A tyrosine sits among charged side chains on the helical face of tubulin-specific chaperone A from flowering plants (Mesangiospermae), the target of this antibody Fv. All complexes here are predicted, and every effect on binding is inferred from them rather than measured.

Target: MATLRSLKIKTSTCKRIVKELHSYEKEVEREAAKTADMKDKGADPYDLKQQENVLAESRMMIPDCRKRLEAALEDLKGILAELLEESDEKEGPEIDEARNTIAEVEQVFETTQA

Starting Fv: VH: QVQLVQSGAEVKKPGASVKVSCKVSGYDDIGYNMHWVRQAPGKGLEWMGGFHSGSGKTIYAQKFQGRVTMTEDTSTDTAYMELSSLRSEDTAVYYCATSKPPRSWFTGLAPWGQGTLVTVSS VL: QSVVTQPPSVSAAPGQKVTISCSGSSSSISGPLASWYQQLPGTAPKLLIYDANKRPSGIPDRFSGSKSGTSATLGITGLQTGDEADYYCGTYDFPNKVWVFGGGTKLTVL

Computed backbone of the complex, before any changes:
Amino acid sequence: MATLRSLKIKTSTCKRIVKELHSYEKEVEREAAKTADMKDKGADPYDLKQQENVLAESRMMIPDCRKRLEAALEDLKGILAELLEESDEKEGPEIDEARNTIAEVEQVFETTQA
Amino acid sequence: QVQLVQSGAEVKKPGASVKVSCKVSGYDDIGYNMHWVRQAPGKGLEWMGGFHSGSGKTIYAQKFQGRVTMTEDTSTDTAYMELSSLRSEDTAVYYCATSKPPRSWFTGLAPWGQGTLVTVSS
Amino acid sequence: QSVVTQPPSVSAAPGQKVTISCSGSSSSISGPLASWYQQLPGTAPKLLIYDANKRPSGIPDRFSGSKSGTSATLGITGLQTGDEADYYCGTYDFPNKVWVFGGGTKLTVL
């Protein structure tokens, strides 16, 4: 049974994962720039190897985070659709927030595909 | 500022389980990586495992594999560590500690919770 | 299992400098990712140094860190009696994907 409480939880989950994804993307950008700078400056081979390990680990977080976001988005869409079918009211703060969050997540996927 | 507040001290008998909670407050909608570290009386720090908030994956230190479960409830911003089949040598202070994006999983741990003493005695 | 070694104790007088070493048992232990923690009696550990030599906001510059290969060093200058604590290094073991802490160093300020 779909509830407004469940809708709020699923909405919050999506919003949290979006912020985490952006944070991992920024981390990868910083670590990649650091790695490139170390190569350019002829950094110690041991230090460079460890930095390459850092970058590789950071990159692996993005596909896992995107999979989790995709599943959370589908879960949110499903509960919203169920709630709207069970209710005469098609508006409200929880419903509005869910719709806005769905739009935000879909734009995140569209932007990263460009 | 992010703060970690842990559940209170517990006394357990051998063979029981304990579940320690760690509530994250001051959170600014960025995820976190949660680590669990214990310290037996008069001993050093021992990493037990951790949880990658973004990926949802948990990694356990081999010593605890099979006895420990680390979970979170994102609706309450609370992480949990459950240790089963307790022995007297599990008597320790149990800490939660975080690292947040944009910092990686393997950089320094801050902040730390206040610690939860778990005493295992018959 | 990888081992990280620290001296069990060090001591020095107020105003002096001390260093504490942290050595990994294998090349899989990362000195460049070493972090250092101060644990005052009865309290939780507090992060002093991360990524071998970086200080979080609020940590005075008399605390410093350095690295070489699988090893790291914490330096403390201008010792104060309030620095008397246990000090731990921690680092990441990439092959095993785990954190490893050193055994700790008790600093006594006389």
């Amino acid at each position: 049974m779909a509830t407004l409480r469940s809708l709020k939880i699923k909405t919050s989950t999506c919003k949290r994962i979006v912020k985490e994804l952006h944070s991992y993307e920024k981390e990868v950008e910083r670590e990649a720039a650091k790695t490139a700078d170390m190569k350019d400056k002829g950094a110690d081979p041991y230090d460079l190897k460890q930095q390459e390990n850092v970058l590789a680990e950071s990159r692996m977080m993005i596909p896992d985070c995107r999979k989790r976001l995709e599943a959370a988005l589908e879960d949110l869409k499903g509960i919203l659709a169920e709630l709207l079918e069970e209710s005469d009211e098609k508006e409200g703060p929880e419903i509005d927030e869910a719709r806005n969050t769905i739009a935000e997540v879909e734009q995140v996927f569209e932007t990263t595909q460009a | 500022q992010v703060q970690l507040v842990q559940s209170g001290a517990e006394v357990k008998k051998p063979g029981a389980s304990v579940k320690v909670s760690c509530k994250v407050s001051g959170y600014d909608d960025i995820g976190y990586n949660m680590h669990w570290v214990r310290q037996a009386p008069g001993k050093g720090l021992e990493w037990m495992g951790g949880f990658h908030s973004g990926s949802g994956k948990t990694i356990y230190a081999q010593k605890f594999q099979g006895r420990v479960t680390m979970t979170e409830d994102t609706s309450t911003d609370t992480a949990y560590m459950e240790l089963s089949s307790l022995r007297s040598e599990d008597t320790a202070v149990y800490y939660c500690a975080t690292s947040k994006p944009p910092r990686s999983w393997f950089t320094g741990l801050a902040p730390w919770g206040q610690g939860t003493l778990v005493t295992v005695s018959s | 299992q990888s081992v990280v070694t620290q001296p069990p104790s060090v001591s020095a007088a107020p105003g002096q400098k001390v260093t504490i070493s942290c050595s990994g048992s294998s090349s899989s232990i990362s000195g460049p990712l070493a972090s250092w923690y101060q644990q005052l009696p009865g309290t939780a550990p507090k992060l002093l140094i991360y990524d071998a030599n970086k200080r979080p906001s609020g940590i005075p510059d008399r605390f410093s860190g350095s690295k070489s290969g699988t090893s790291a060093t914490l330096g403390i200058t201008g010792l104060q009696t309030g620095d008397e604590a246990d000090y731990y290094c921690g680092t990441y073991d990439f092959p095993n994907k785990v954190w490893v802490f050193g055994g700790g160093t008790k600093l006594t300020v006389l």

H: and L: mark the antibody's heavy and light chains, each numbered sequentially, and target residues have no prefix. The heavy chain lies around that tyrosine, Y24, and its neighbours E20 and M61, while the light chain covers Y46 to E57. Each variant is built on the baseline, the best design so far, and compared with it.

The first substitution is L:P32Y, in CDR-L1, where the proline rests against Y46, D47 and Q50. It is predicted to bind better and becomes the baseline. The tyrosine keeps D47 and Q50, reaches M38, and hydrogen-bonds to Q51 and K34, though the K34 bond does not persist in later models. A ring with a polar tip probably suits this mixed polar and nonpolar patch.

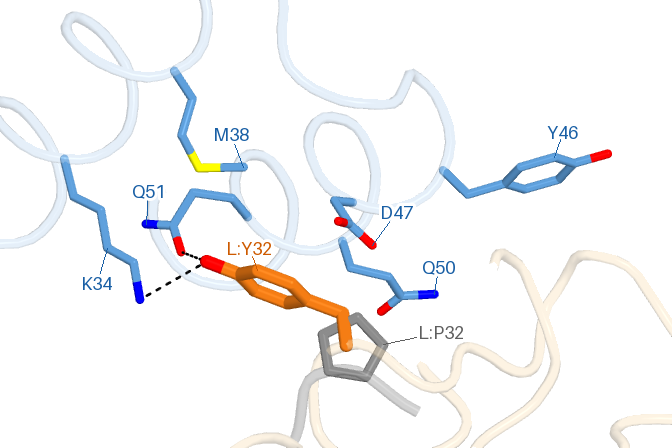
L:P32Y near K34, M38, D47, Q50 and Q51, with the old side chain gray, the new one orange and target residues blue. Dashes in these pictures mark polar contacts in a single prediction; some don't hold up in repeat predictions, and the text doesn't count them.

In H:H52I + H:S55P + H:G108Q, the CDR-H2 histidine starts against M61, the serine grazes R68, and the CDR-H3 glycine has no stable contact. The variant ranks better, and all three substitutions are kept. H:I52 stays on M61, H:P55 meets Y24, M61 and D64, and H:Q108 remains off the target. Better nonpolar packing around M61 is plausible, but no single substitution can take the credit.

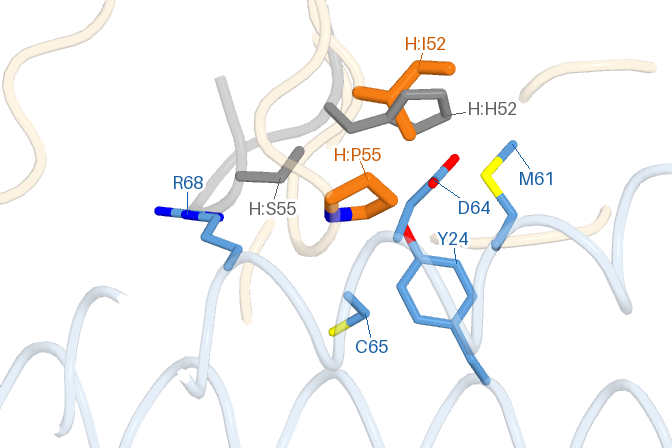
H:S55P and H:H52I near Y24, M61 and D64, with the old binder overlaid on the new pose.

H:I52F + H:F106H + L:Y32T replaces side chains touching M61, E57 and the Q51 patch, respectively. The predicted effect is strongly negative. H:F52 loses M61, H:H106 only skims E57, and L:T32 gives up M38 and Q51. Packing thins at all three places, so the cost may be shared.

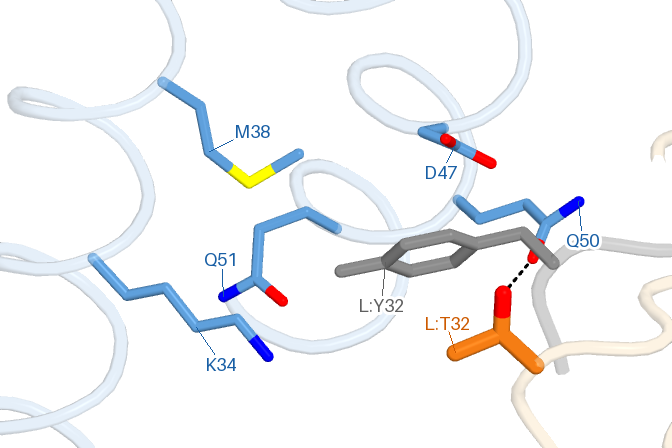
L:Y32T with K34, M38, D47, Q50 and Q51.

Next comes H:P102S + H:R103Q + L:I29T. The proline lies on Y24 and E27, the arginine pairs with E31 and hydrogen-bonds to Q51, and the isoleucine's backbone bonds to Y46. The ranking is about the same, and the baseline stays. H:S102 finds a hydrogen bond to S23, H:Q103 keeps only E27, and L:T29 brushes Y46. The lost bonds may matter little, or the new one may compensate.

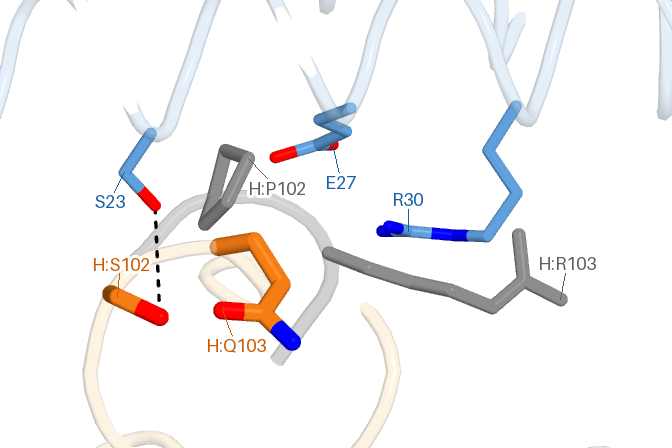
H:R103Q and H:P102S near S23, E27 and R30, with the old binder overlaid on the new pose.

L:N53S alters a CDR-L2 residue with no lasting target contact. The predicted effect is neutral, and it is not kept. The serine also stays clear of the target, which likely explains the indifference.

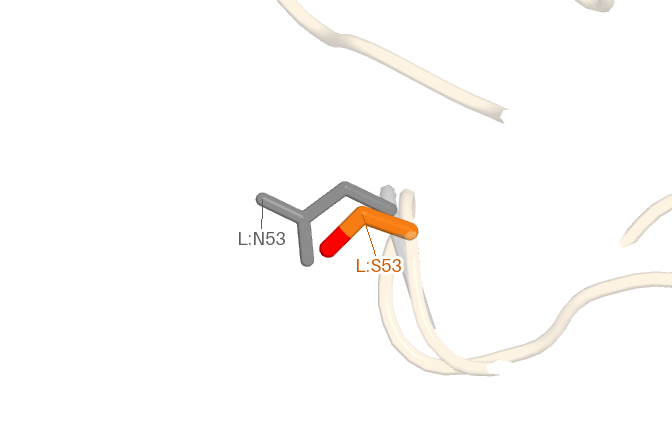
L:N53S, with no target residue close enough to draw.

L:Y32W enlarges the ring that lies on M38, D47 and Q50 and hydrogen-bonds to Q51. This is expected to hurt. Tryptophan still covers D47, Q50 and Q51 and touches K34, but the Q51 hydrogen bond and the M38 contact disappear. Since this substitution comes alone, it suggests that tyrosine's shape and hydroxyl matter more than aromatic bulk.

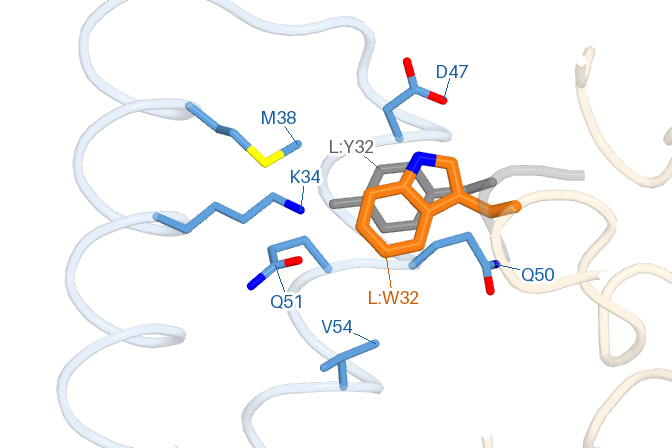
L:Y32W among K34, M38, D47, Q50, Q51 and V54.

H:A110S adds a hydroxyl to a CDR-H3 residue that does not engage the target. The variant ranks level with the baseline and is set aside. Serine gains no partner, so the interface probably has little to respond to.

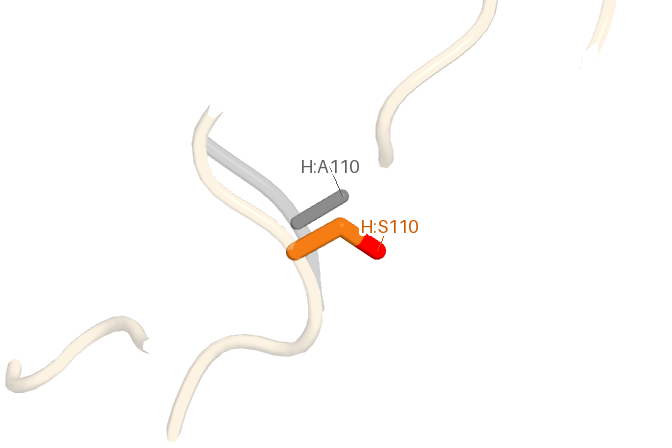
H:A110S, with no target residue nearby to show.

Before H:G31L + H:F106M + L:F94Y, the glycine's backbone bonds to E20, H:F106 touches E57, and L:F94 of CDR-L3 spans N53, V54 and E57. The combination is predicted to bind worse. H:L31 packs against E20 without the hydrogen bond, H:M106 touches V54 and E57, and L:Y94 loses V54. CDR-H2 also loses backbone bonds to E20 and Y24, so a disturbed heavy-chain fit may contribute.

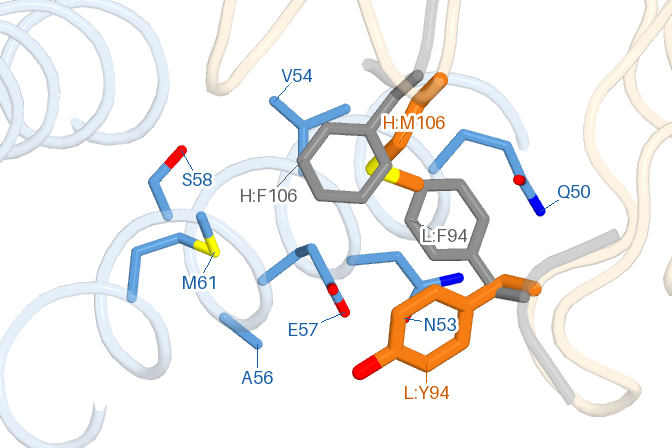
L:F94Y and H:F106M near N53, V54, E57 and M61.

H:I52T + H:S53N + L:Y32H changes the isoleucine on M61, a serine hydrogen-bonded to E20 and Y24, and the tyrosine at Q51. It ranks far worse. H:T52 makes only glancing contact, H:N53 bonds to R16 and R68 instead, and L:H32 retains just D47. Histidine seems too short to stand in for tyrosine, although the heavy-chain substitutions could also be responsible.

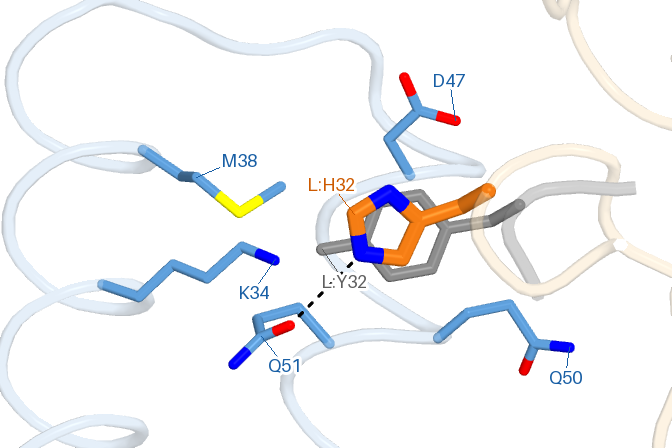
L:Y32H with K34, M38, D47, Q50 and Q51.

H:D29Q neutralizes a CDR-H1 aspartate that forms a salt bridge with K19. Predicted binding is essentially unchanged, so the aspartate stays. Glutamine hardly reaches K19, implying that this charge pair is worth little, as is common where water competes for both partners.

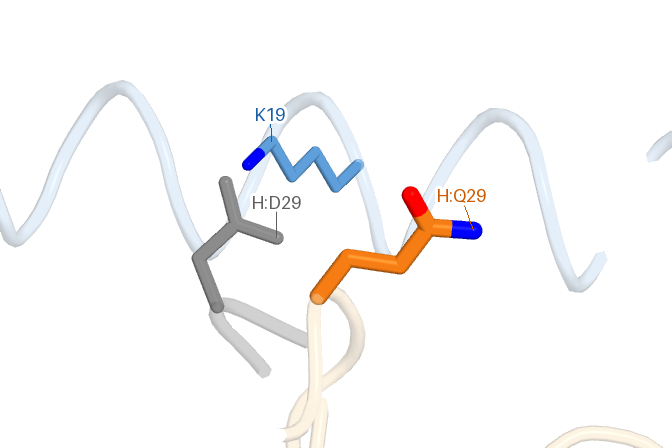
H:D29Q beside K19.

With H:I30V + H:P55S + H:P102G, the outgoing isoleucine grazes S23, H:P55 touches Y24, M61 and D64, and H:P102 touches Y24 and E27. The result ranks about even and is not adopted. H:V30 meets K19, H:S55 keeps only D64, and H:G102 makes faint contact. Neither proline looks essential, which cautions against crediting the earlier gain to H:P55.

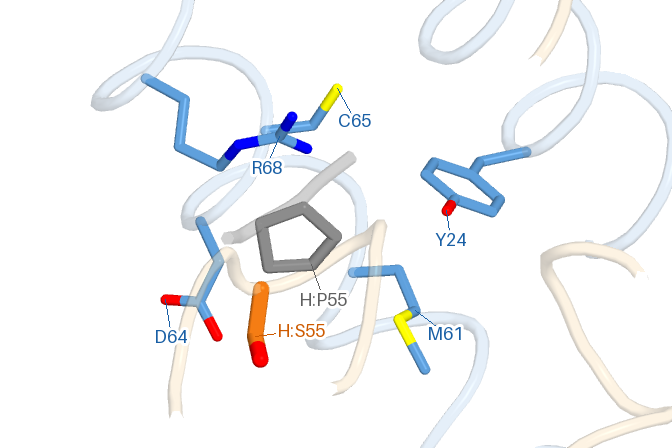
H:P55S near Y24, M61, D64 and R68.

H:S53E puts a negative charge where serine hydrogen-bonds to E20 and, through its backbone, to Y24. It is expected neither to help nor to hurt, and the baseline holds. Glutamate forms a salt bridge with R16 but sits close to E20, so attraction and repulsion may cancel.

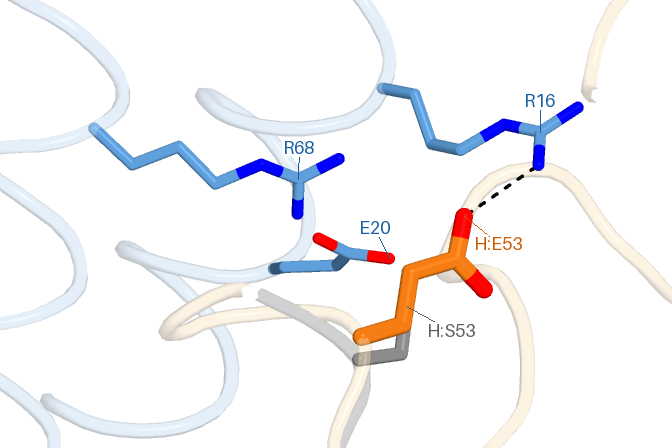
H:S53E with R16, E20 and R68.

H:P101R + L:Y32L + L:F94I replaces a proline on Y24 and the rings that contact Q51 and V54. Binding is predicted to be much worse. H:R101 keeps Y24 but approaches the like-charged R68, L:L32 holds only D47, and L:I94 loses E57. Hydrogen bonds from CDR-H2 to E20 and Y24 vanish too. Both charge repulsion and the loss of broad aromatic surfaces are plausible causes.

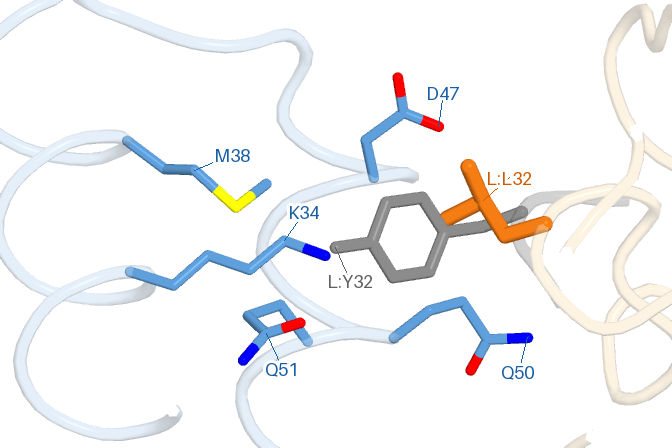
L:Y32L with K34, M38, D47, Q50 and Q51.

In H:I52F + L:S30D + L:F94T, the original residues touch M61, Q50 and the N53, V54 and E57 patch, respectively. This variant ranks far below the baseline. H:F52 again misses M61, L:D30 brings its negative charge near D47, and L:T94 keeps only N53. Each offers a possible explanation, and none is isolated.

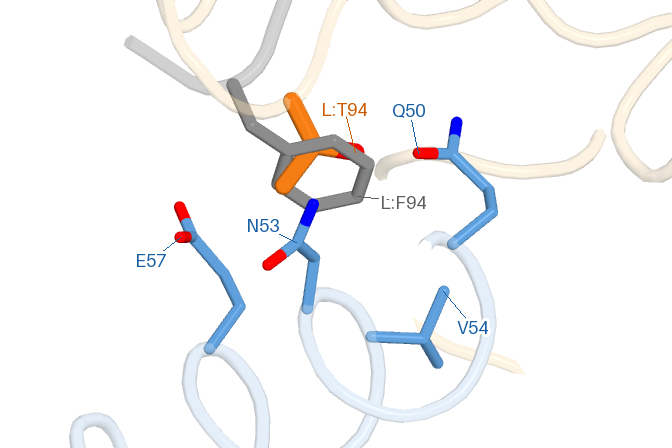
L:F94T near Q50, N53, V54 and E57.

H:R103D reverses the charge of the arginine that bonds to E31 and Q51 while lying near K34. The predicted effect is negligible, and the arginine remains. Aspartate loses those bonds and sits against the like-charged E27. The contacts do not readily explain this tolerance, though relief from K34 repulsion may offset some of the loss.

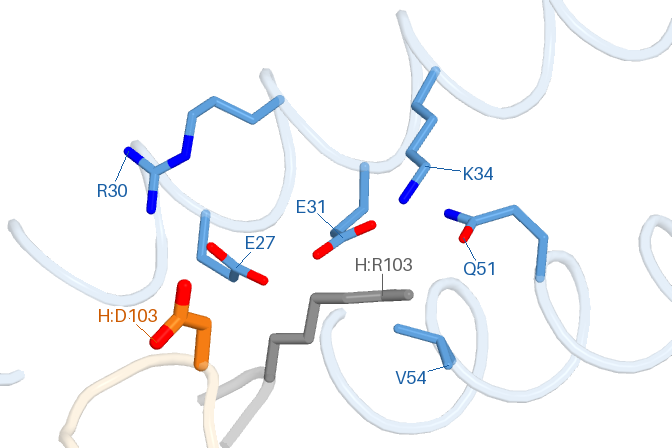
H:R103D near E27, E31, K34 and Q51.

H:P101G + H:A110S + L:S30T changes the proline on Y24, the alanine away from the target, and the serine on Q50. The predicted effect is positive, and this becomes the baseline. L:T30 touches Y46 as well as Q50, L:F94 regains Q50, and neither H:G101 nor H:S110 holds a target contact. H:A110S was neutral alone, so threonine's extra methyl or a more flexible CDR-H3 is the likelier source.

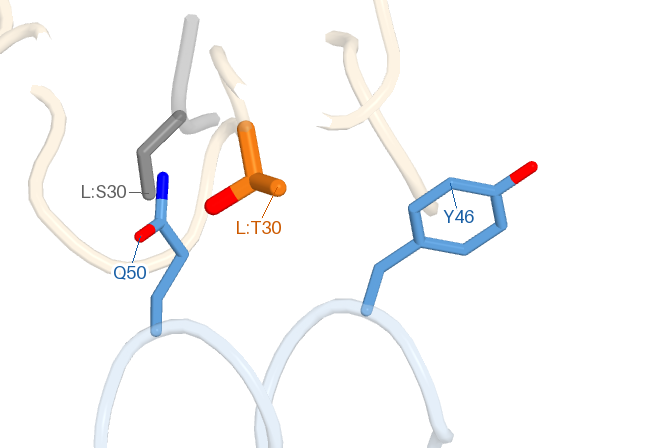
L:S30T beside Y46 and Q50.

That design is the best overall. It ranks far better than the start, has a confidently predicted interface, and carries H:H52I + H:S55P + H:P101G + H:G108Q + H:A110S + L:S30T + L:P32Y.

Final Fv: VH: QVQLVQSGAEVKKPGASVKVSCKVSGYDDIGYNMHWVRQAPGKGLEWMGGFISGPGKTIYAQKFQGRVTMTEDTSTDTAYMELSSLRSEDTAVYYCATSKGPRSWFTQLSPWGQGTLVTVSS VL: QSVVTQPPSVSAAPGQKVTISCSGSSSSITGYLASWYQQLPGTAPKLLIYDANKRPSGIPDRFSGSKSGTSATLGITGLQTGDEADYYCGTYDFPNKVWVFGGGTKLTVL

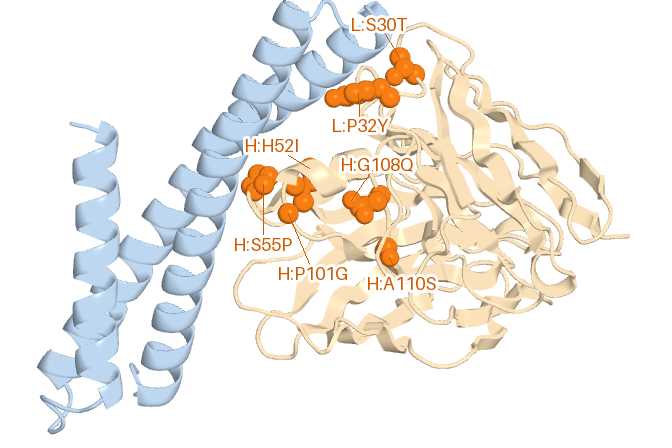
The final complex, with the target pale blue, the binder pale orange and side chains that differ from the start as orange spheres.

For this target, the predictions most clearly favor tyrosine at L:32, spanning M38, D47 and Q50 and hydrogen-bonding to Q51. They also favor a compact nonpolar side chain at H:52 against M61, phenylalanines at L:94 and H:106 over V54 and E57, and a small, uncharged residue such as threonine at L:30 by Y46 and Q50. These preferences are less certain because they come from combined substitutions. Hydrogen bonds from CDR-H1 and CDR-H2 to E20, Y24 and R68 complete the modelled interface, while the salt bridges to K19 and E31 appear dispensable. The predictions argue against replacing the L:32 tyrosine and, more tentatively, against phenylalanine or threonine at H:52, smaller side chains at L:94, an acid at L:30 near D47, and arginine at H:101 near R68.